User: What is the target, and where does the binder sit?

Model: It is a DUF4440 domain-containing protein from Algoriphagus, possibly just one domain of it. The site lies mostly on β-strands, with a hydrophobic patch bordered by polar and charged side chains.

User: Here is the target sequence: MKKCLLIFAIIYCCNAPLFAQSKTELEGKMNELTQALLSENVEKLRALTSPQLSYGHSGGVIESQKAFLKIFEEKINDYETWDISEQEISYASEDLGIVRHLVNGSIWVDGELRKLNLGVMLVWVKEEGEWKLLARQAYRRP

And the starting minibinder: MDEEVREAFEELEPLILEEEDPNWHFYYAEKKGKRFLLLVHVDEDEDGDKSVELVHYFNLDDL

Modelled complex:
Amino acid sequence: MKKCLLIFAIIYCCNAPLFAQSKTELEGKMNELTQALLSENVEKLRALTSPQLSYGHSGGVIESQKAFLKIFEEKINDYETWDISEQEISYASEDLGIVRHLVNGSIWVDGELRKLNLGVMLVWVKEEGEWKLLARQAYRRP
Amino acid sequence: MDEEVREAFEELEPLILEEEDPNWHFYYAEKKGKRFLLLVHVDEDEDGDKSVELVHYFNLDDL
Repeated sequence: MKKCLLIFAIIYCCNAPLFAQSKTELEGKMNELTQALLSENVEKLRALTSPQLSYGHSGGVIESQKAFLKIFEEKINDYETWDISEQEISYASEDLGIVRHLVNGSIWVDGELRKLNLGVMLVWVKEEGEWKLLARQAYRRP
Repeated sequence: MDEEVREAFEELEPLILEEEDPNWHFYYAEKKGKRFLLLVHVDEDEDGDKSVELVHYFNLDDL
């Protein structure tokens, strides 16, 4: 049995040249995700996310892939801006990538513009050779 | 819940309580040849008492 390693901050230990090519790939995936959110493109969002998706919002609600996509299918929210900054990408393994970033964004909900200042952690996994978003969790920043 | 996940979380929980700030965290764990990703939330009440919750997990070999 492999040893169960408790690795706090392992996600930040990445300066090896072997990971440089993979960082570019996940940077591309993050751009695709951001554009799909802004365009509210359900088919693109389905293609970018795992069927096992856990999508956590800063208010505590956590959605499955189905529930996440339903927000866009029913046009419940309207993304106005979604500005990402301070993005950091690291790899726990060749098939598991961790992204952290900040979001300064705004969305229309019930005719009111809500501004969001979030910290975000995302997990990407290769499923059948394709990177899919497995998990995303947001938290509010002051 | 998978038995391996319960065992992994039981080993992790006291370490998380000691070392982690309140926030969301992901942990990679391997148990009995299986690979898991754990989504954990650390919270702190008004008295400074921390709590740790395993909110969700993934069996990475079953995706």

How do they meet?

Model: On the binder's first strand, N23 touches target Y139, W24 meets target I62 and Q137, F26 lies on target M121, V123 and A135, and Y28 on target L96. On the second, R35 forms a salt bridge with target D95, and L37 touches target V123. Third-strand F58 and terminal L63 gather around target Q52 and L134. All structures and binding outcomes here are predicted by computation, not measured in a laboratory.

User: Each candidate changes the binder and is compared with the parent, the best design so far. What does W24→Y do?

Model: It ranks lower, and no reliable binding arrangement emerges. Tryptophan's broad double ring rests on target I62 and Q137, and the smaller, more polar tyrosine may cover that surface less well.

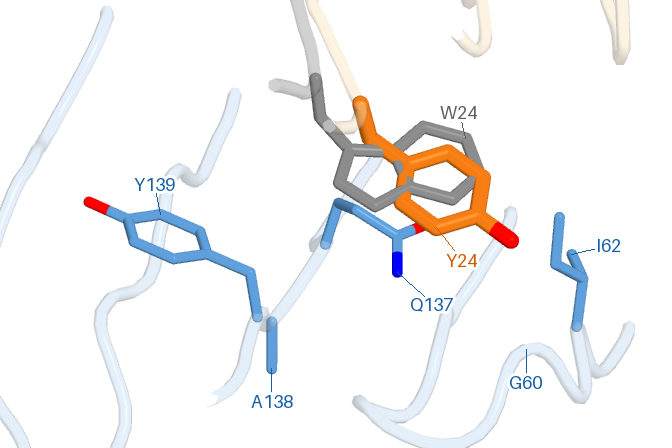
W24→Y near target I62, Q137 and Y139, with the old side chain gray, the new one orange and target residues blue. Throughout, dashed lines are the polar contacts of just the one model drawn; the discussion ignores those that don't recur across predictions.

User: What about E20→D/K31→W/L37→T/L63→Y?

Model: This candidate ranks far lower, with its placement uncertain. E20 and K31 have no stable target contact in the parent, but L37 touches target V123, and L63 nestles among target Q52, V125, E127 and L134. Polar threonine or bulky tyrosine could disturb those contacts, though no single change can be blamed.

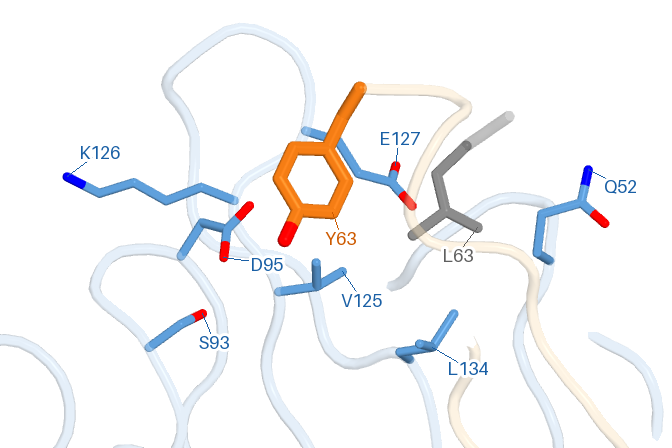
L63→Y, overlaid on the parent's pose, near target Q52, V125, E127 and L134.

User: And D2→E/K31→Y/F58→T?

Model: It ranks higher and becomes the parent. Positions 2 and 31 have no lasting target contact before or after. F58 spans target Q52, S54, L134 and A135, while the smaller threonine keeps only L134. The binder shifts, bringing W24 against target G60 and Y139, and L37 against target L134. Removing the ring may let it settle differently, but the three changes share the credit.

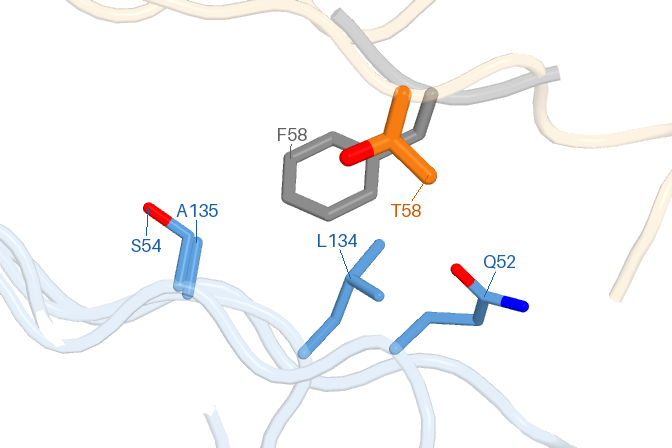
F58→T beside target Q52, S54, L134 and A135.

User: How does H25→F fare on that parent?

Model: It ranks lower. This first-strand histidine has no regular partner on the target, and phenylalanine only grazes target M121. The more hydrophobic ring finds little to cover, though that alone does not explain the drop.

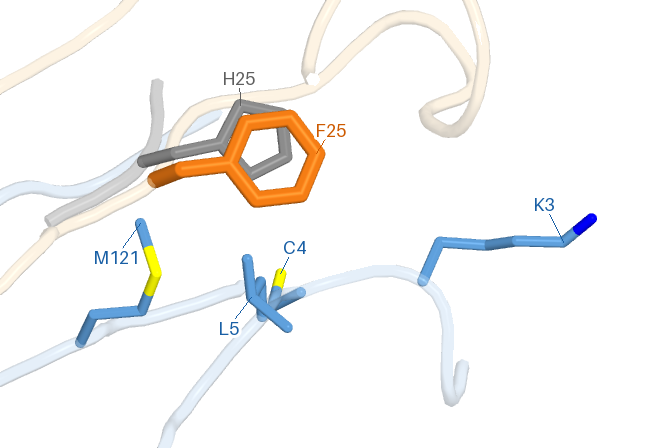
H25→F with target M121, K3, C4 and L5.

User: What happens with F26→Q/R35→M/L39→F/L60→Y?

Model: The candidate ranks far lower and cannot be placed with confidence. In the parent, F26 covers target M121, V123, A135 and Q137, L39 touches target Q137, and loop residue L60 touches target L96, while R35 has no persistent contact. Polar glutamine on the hydrophobic patch is a plausible cause, but the new rings could also crowd the interface.

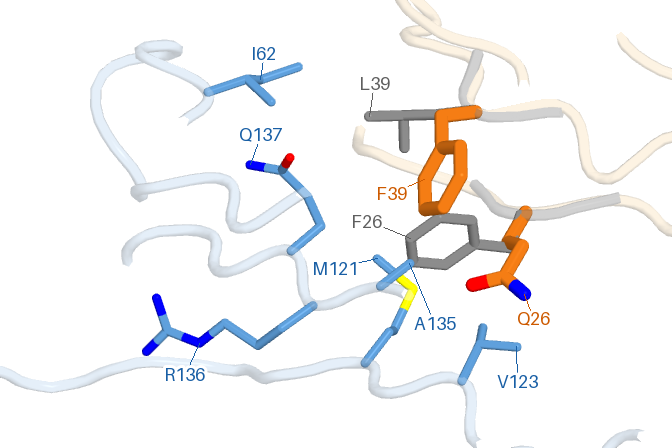
F26→Q/L39→F, overlaid on the parent's pose, near target M121, V123, A135 and Q137.

User: And N23→G alone?

Model: Far lower is where it ranks. Asparagine lies against target Y139, and glycine loses that contact. Lacking a side chain, glycine may also loosen this end of the first strand.

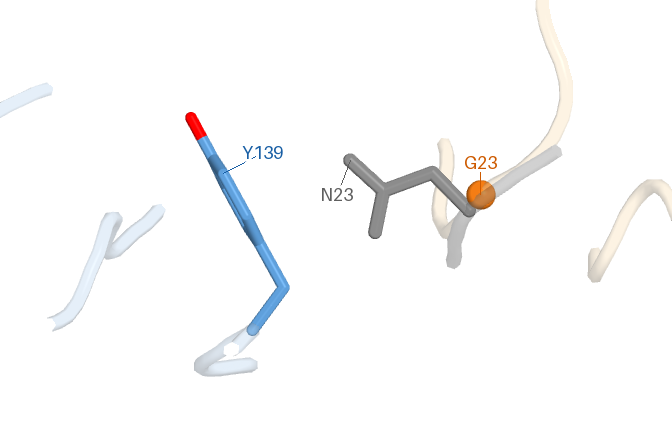
N23→G beside target Y139.

User: What of Y28→I/L37→F/L39→Q/L60→D?

Model: It ranks far lower, with no dependable pose. All four original residues touch the target: Y28 at A92 and L96, L37 at V123 and L134, L39 at Q137, and L60 at L96. Reshaping that hydrophobic face while adding a charge near target L96 probably spoils the fit, but the effects cannot be separated.

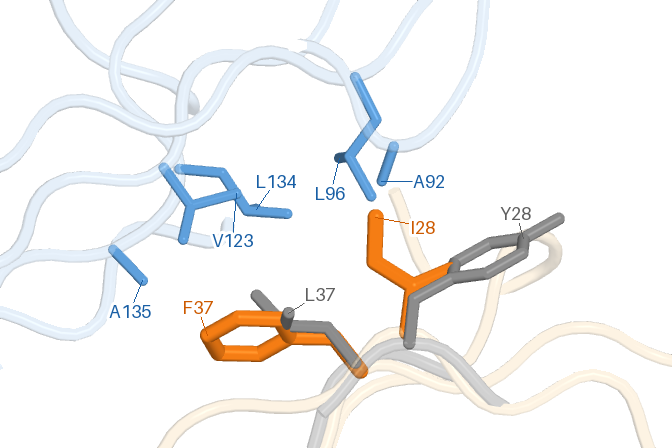
Y28→I/L37→F, overlaid on the parent's pose, near target A92, L96, V123 and L134.

User: How about E19→D/W24→Y/H41→V/H56→E?

Model: This combination ranks far lower, and its position is unresolved. E19 and H41 have no firm target contacts in the parent. W24 touches target G60, Q137 and Y139, and third-strand H56 touches target S54 and I62. W24→Y already ranks lower alone, making it a suspect, though a charge near target I62 may contribute.

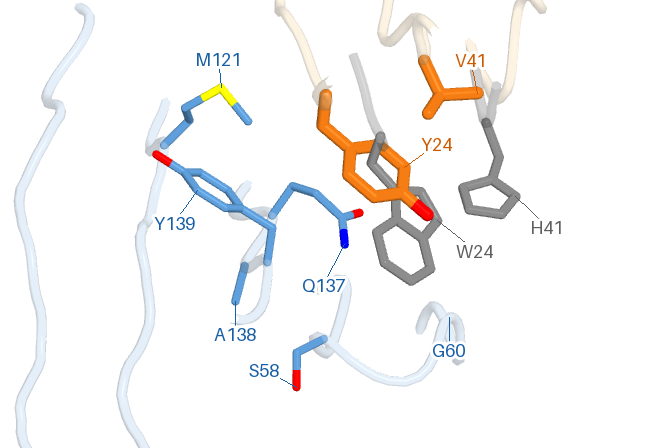
W24→Y/H41→V near target G60, M121, Q137 and Y139.

User: And E19→D/H25→F/D61→N/D62→K?

Model: It ranks higher, so all four changes carry forward. Unlike H25, F25 now lies against target M121, Q137 and Y139, while the other changed positions still make no stable contact. The binder moves toward target R100, which gains a salt bridge with D21, a backbone hydrogen bond with N23 and contact with W24. W24 leaves target G60, Q137 and Y139. Since H25→F alone ranks lower, the gain seems to require one or more of its companions.

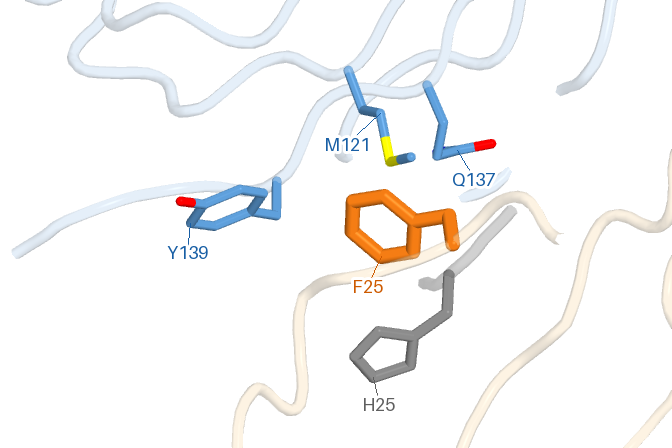
H25→F with target M121, Q137 and Y139.

User: What does V5→A do to this parent?

Model: The result ranks far lower. Neither residue at this helix position holds onto the target, yet the binder shifts. D21, N23 and W24 lose target R100, and W24 regains target Q137. Valine may help pack the binder's own fold, which would make the effect indirect.

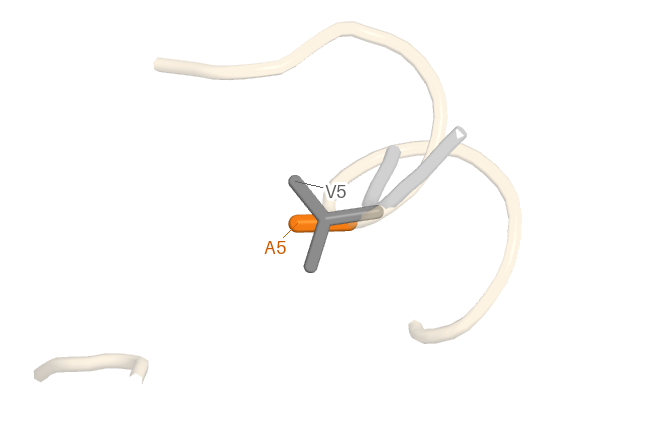
V5→A, with no target residue close enough to be drawn.

User: And the charge reversal E30→K?

Model: It ranks far lower too. First-strand E30 only brushes target F8, and lysine has no steady partner. The pose moves, costing the D21 and N23 bonds to target R100 and N23's contact with target Y139, while W24 picks up target Q137 and Y139. The local contacts do not explain that movement.

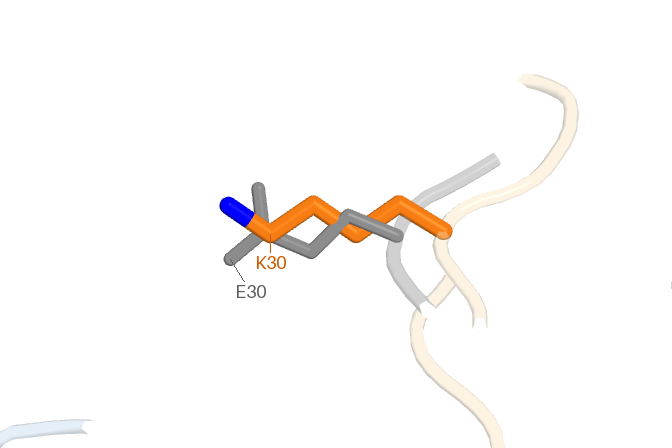
E30→K, with no target residue near enough to show.

User: What about Y27→K?

Model: This one ranks higher and takes over as parent. Neither side chain at this first-strand position keeps a target contact, so the benefit appears indirect. In the shifted pose, N23 hydrogen-bonds to target Y139, and W24 gains contact with that ring and a backbone hydrogen bond to target R100. The earlier D21, N23 and W24 contacts with target R100 disappear, so that salt bridge is evidently dispensable.

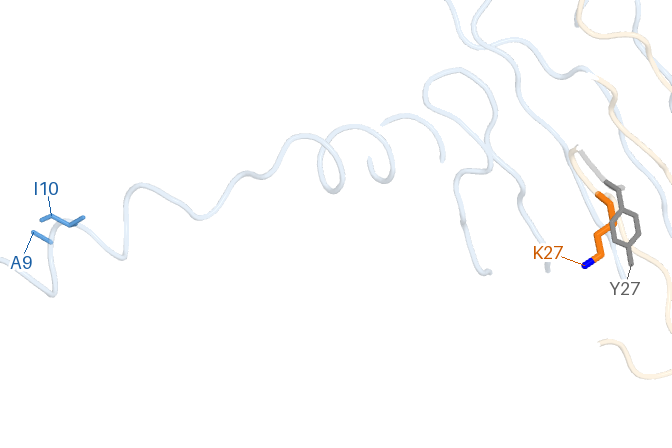
Y27→K with target A9 and I10.

User: How does F25→L/L37→G/L39→I compare?

Model: It ranks about level, and the parent stays. L25 skims target R100 and M121 just as F25 does. Glycine loses L37's contact with target V123, but I39 adds target A135 to Q137, and F26 reaches target L96 and L134. N23 trades target Y139 for a hydrogen bond to target R100, and W24 leaves target M121. The gains may offset the losses.

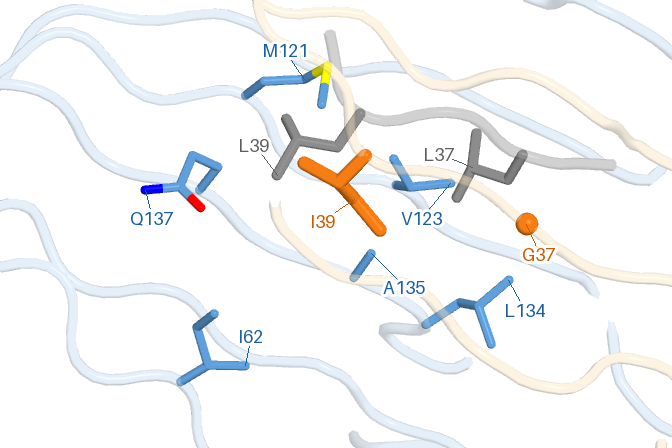
L39→I/L37→G near target V123, L134, A135 and Q137.

User: What does removing a hydroxyl with Y28→F do?

Model: The candidate ranks far lower. The ring keeps target L96 but exchanges target A92 for I98. Farther away, P22 gains target Y139 as N23 loses it, and W24 loses its hydrogen bond to target R100. The hydroxyl may help position the strand, although no hydrogen bond from it to the target is evident.

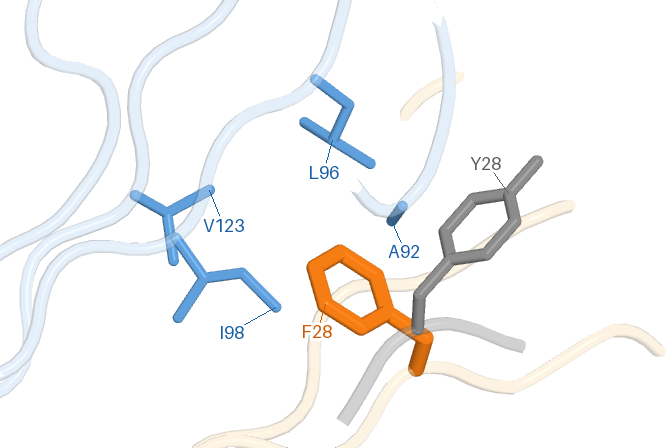
Y28→F among target A92, L96, I98 and V123.

User: And L37→M?

Model: It ranks far lower, even though methionine keeps target V123 and adds target L96. Its longer, flexible chain may fit less well, but the contacts give no clear reason.

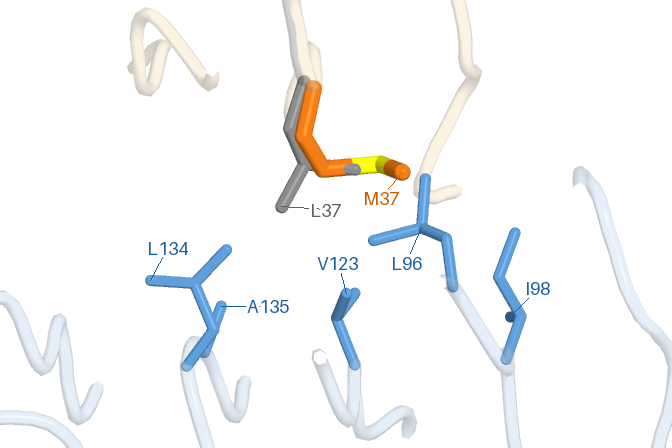
L37→M near target L96, V123 and L134.

User: What about L37→I?

Model: Its rank is essentially unchanged, so the parent keeps leucine. Isoleucine also touches target L96 and V123, and F26 gains target L122. Methionine reaches the same partners, so the difference probably lies in side-chain shape.

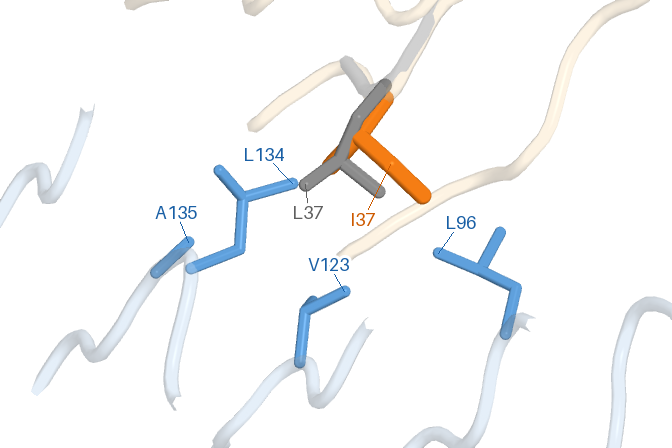
L37→I near target L96, V123 and L134.

User: How does Y28→F/R35→E/L37→A/H56→L fare?

Model: It ranks far lower, without a trustworthy pose. In the parent, R35 hydrogen-bonds to target S93 and pairs with target D95, which would likely repel glutamate. L37's contact with target V123 and H56's with target I62 are also at stake. Y28→F is costly by itself, however, so the charge reversal's share is unknown.

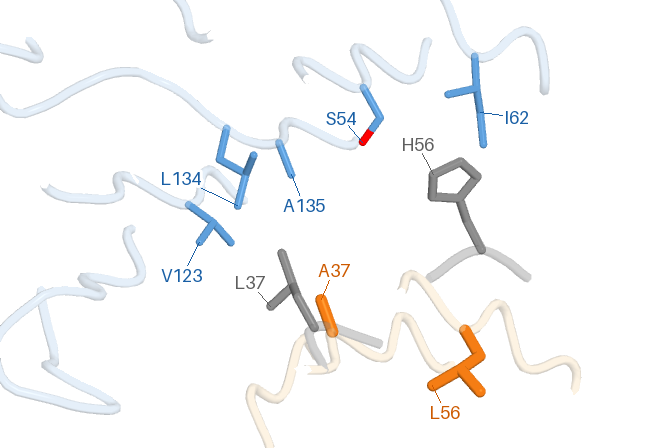
H56→L/L37→A, overlaid on the parent's pose, near target S54, I62 and V123.

User: And V5→A/N23→G/F25→H?

Model: These together rank far lower. Glycine gives up N23's hydrogen bond and packing with target Y139. Position 5 stays out of contact, and H25, like F25, only grazes target R100 and M121. The result agrees with the separate drops for V5→A and N23→G on earlier parents.

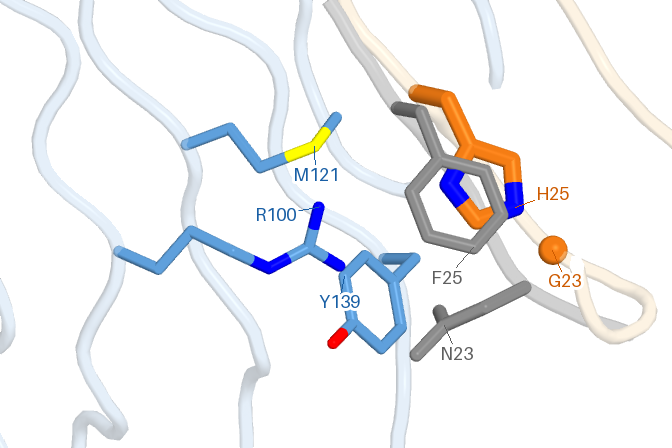
N23→G/F25→H near target R100, M121 and Y139.

User: Which design comes out best overall?

Model: The one carrying D2→E/E19→D/H25→F/Y27→K/K31→Y/F58→T/D61→N/D62→K. It ranks far higher than the start, and its interface is predicted with confidence.

Its sequence is: MEEEVREAFEELEPLILEDEDPNWFFKYAEYKGKRFLLLVHVDEDEDGDKSVELVHYTNLNKL

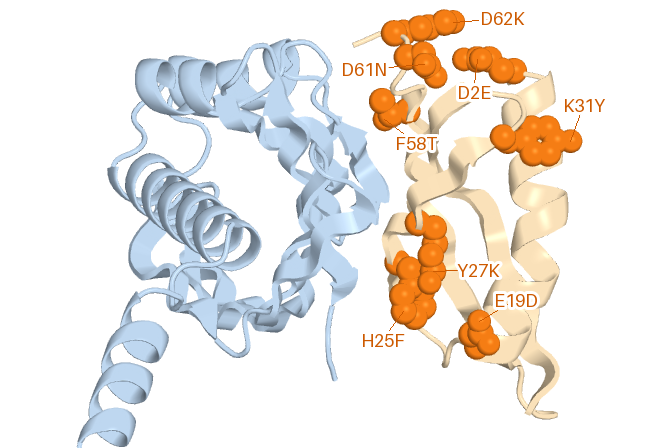
The final complex, with the target pale blue, the binder pale orange and side chains that differ from the start as orange spheres.

User: What does this target want from a binder?

Model: The predictions favor an aromatic first strand: W24 against target M121, Q137 and Y139, F26 on the patch around target V123 and A135, and Y28, hydroxyl included, at target A92 and L96. Polar contacts flank it, with N23 at target Y139, the W24 backbone at target R100, and positive R35 at target S93 and D95.

Leucine or isoleucine suits position 37 over target V123. L39, H56, L60 and L63 complete the interface, and a small threonine suffices at 58 beside target L134, though these are only varied in combinations. Away from the main contacts, the predictions favor keeping V5, E30 and K27. They disfavor tyrosine at 24, glycine at 23, phenylalanine at 28 and methionine at 37, and, less certainly, a polar residue at 26 or a negative charge facing target D95.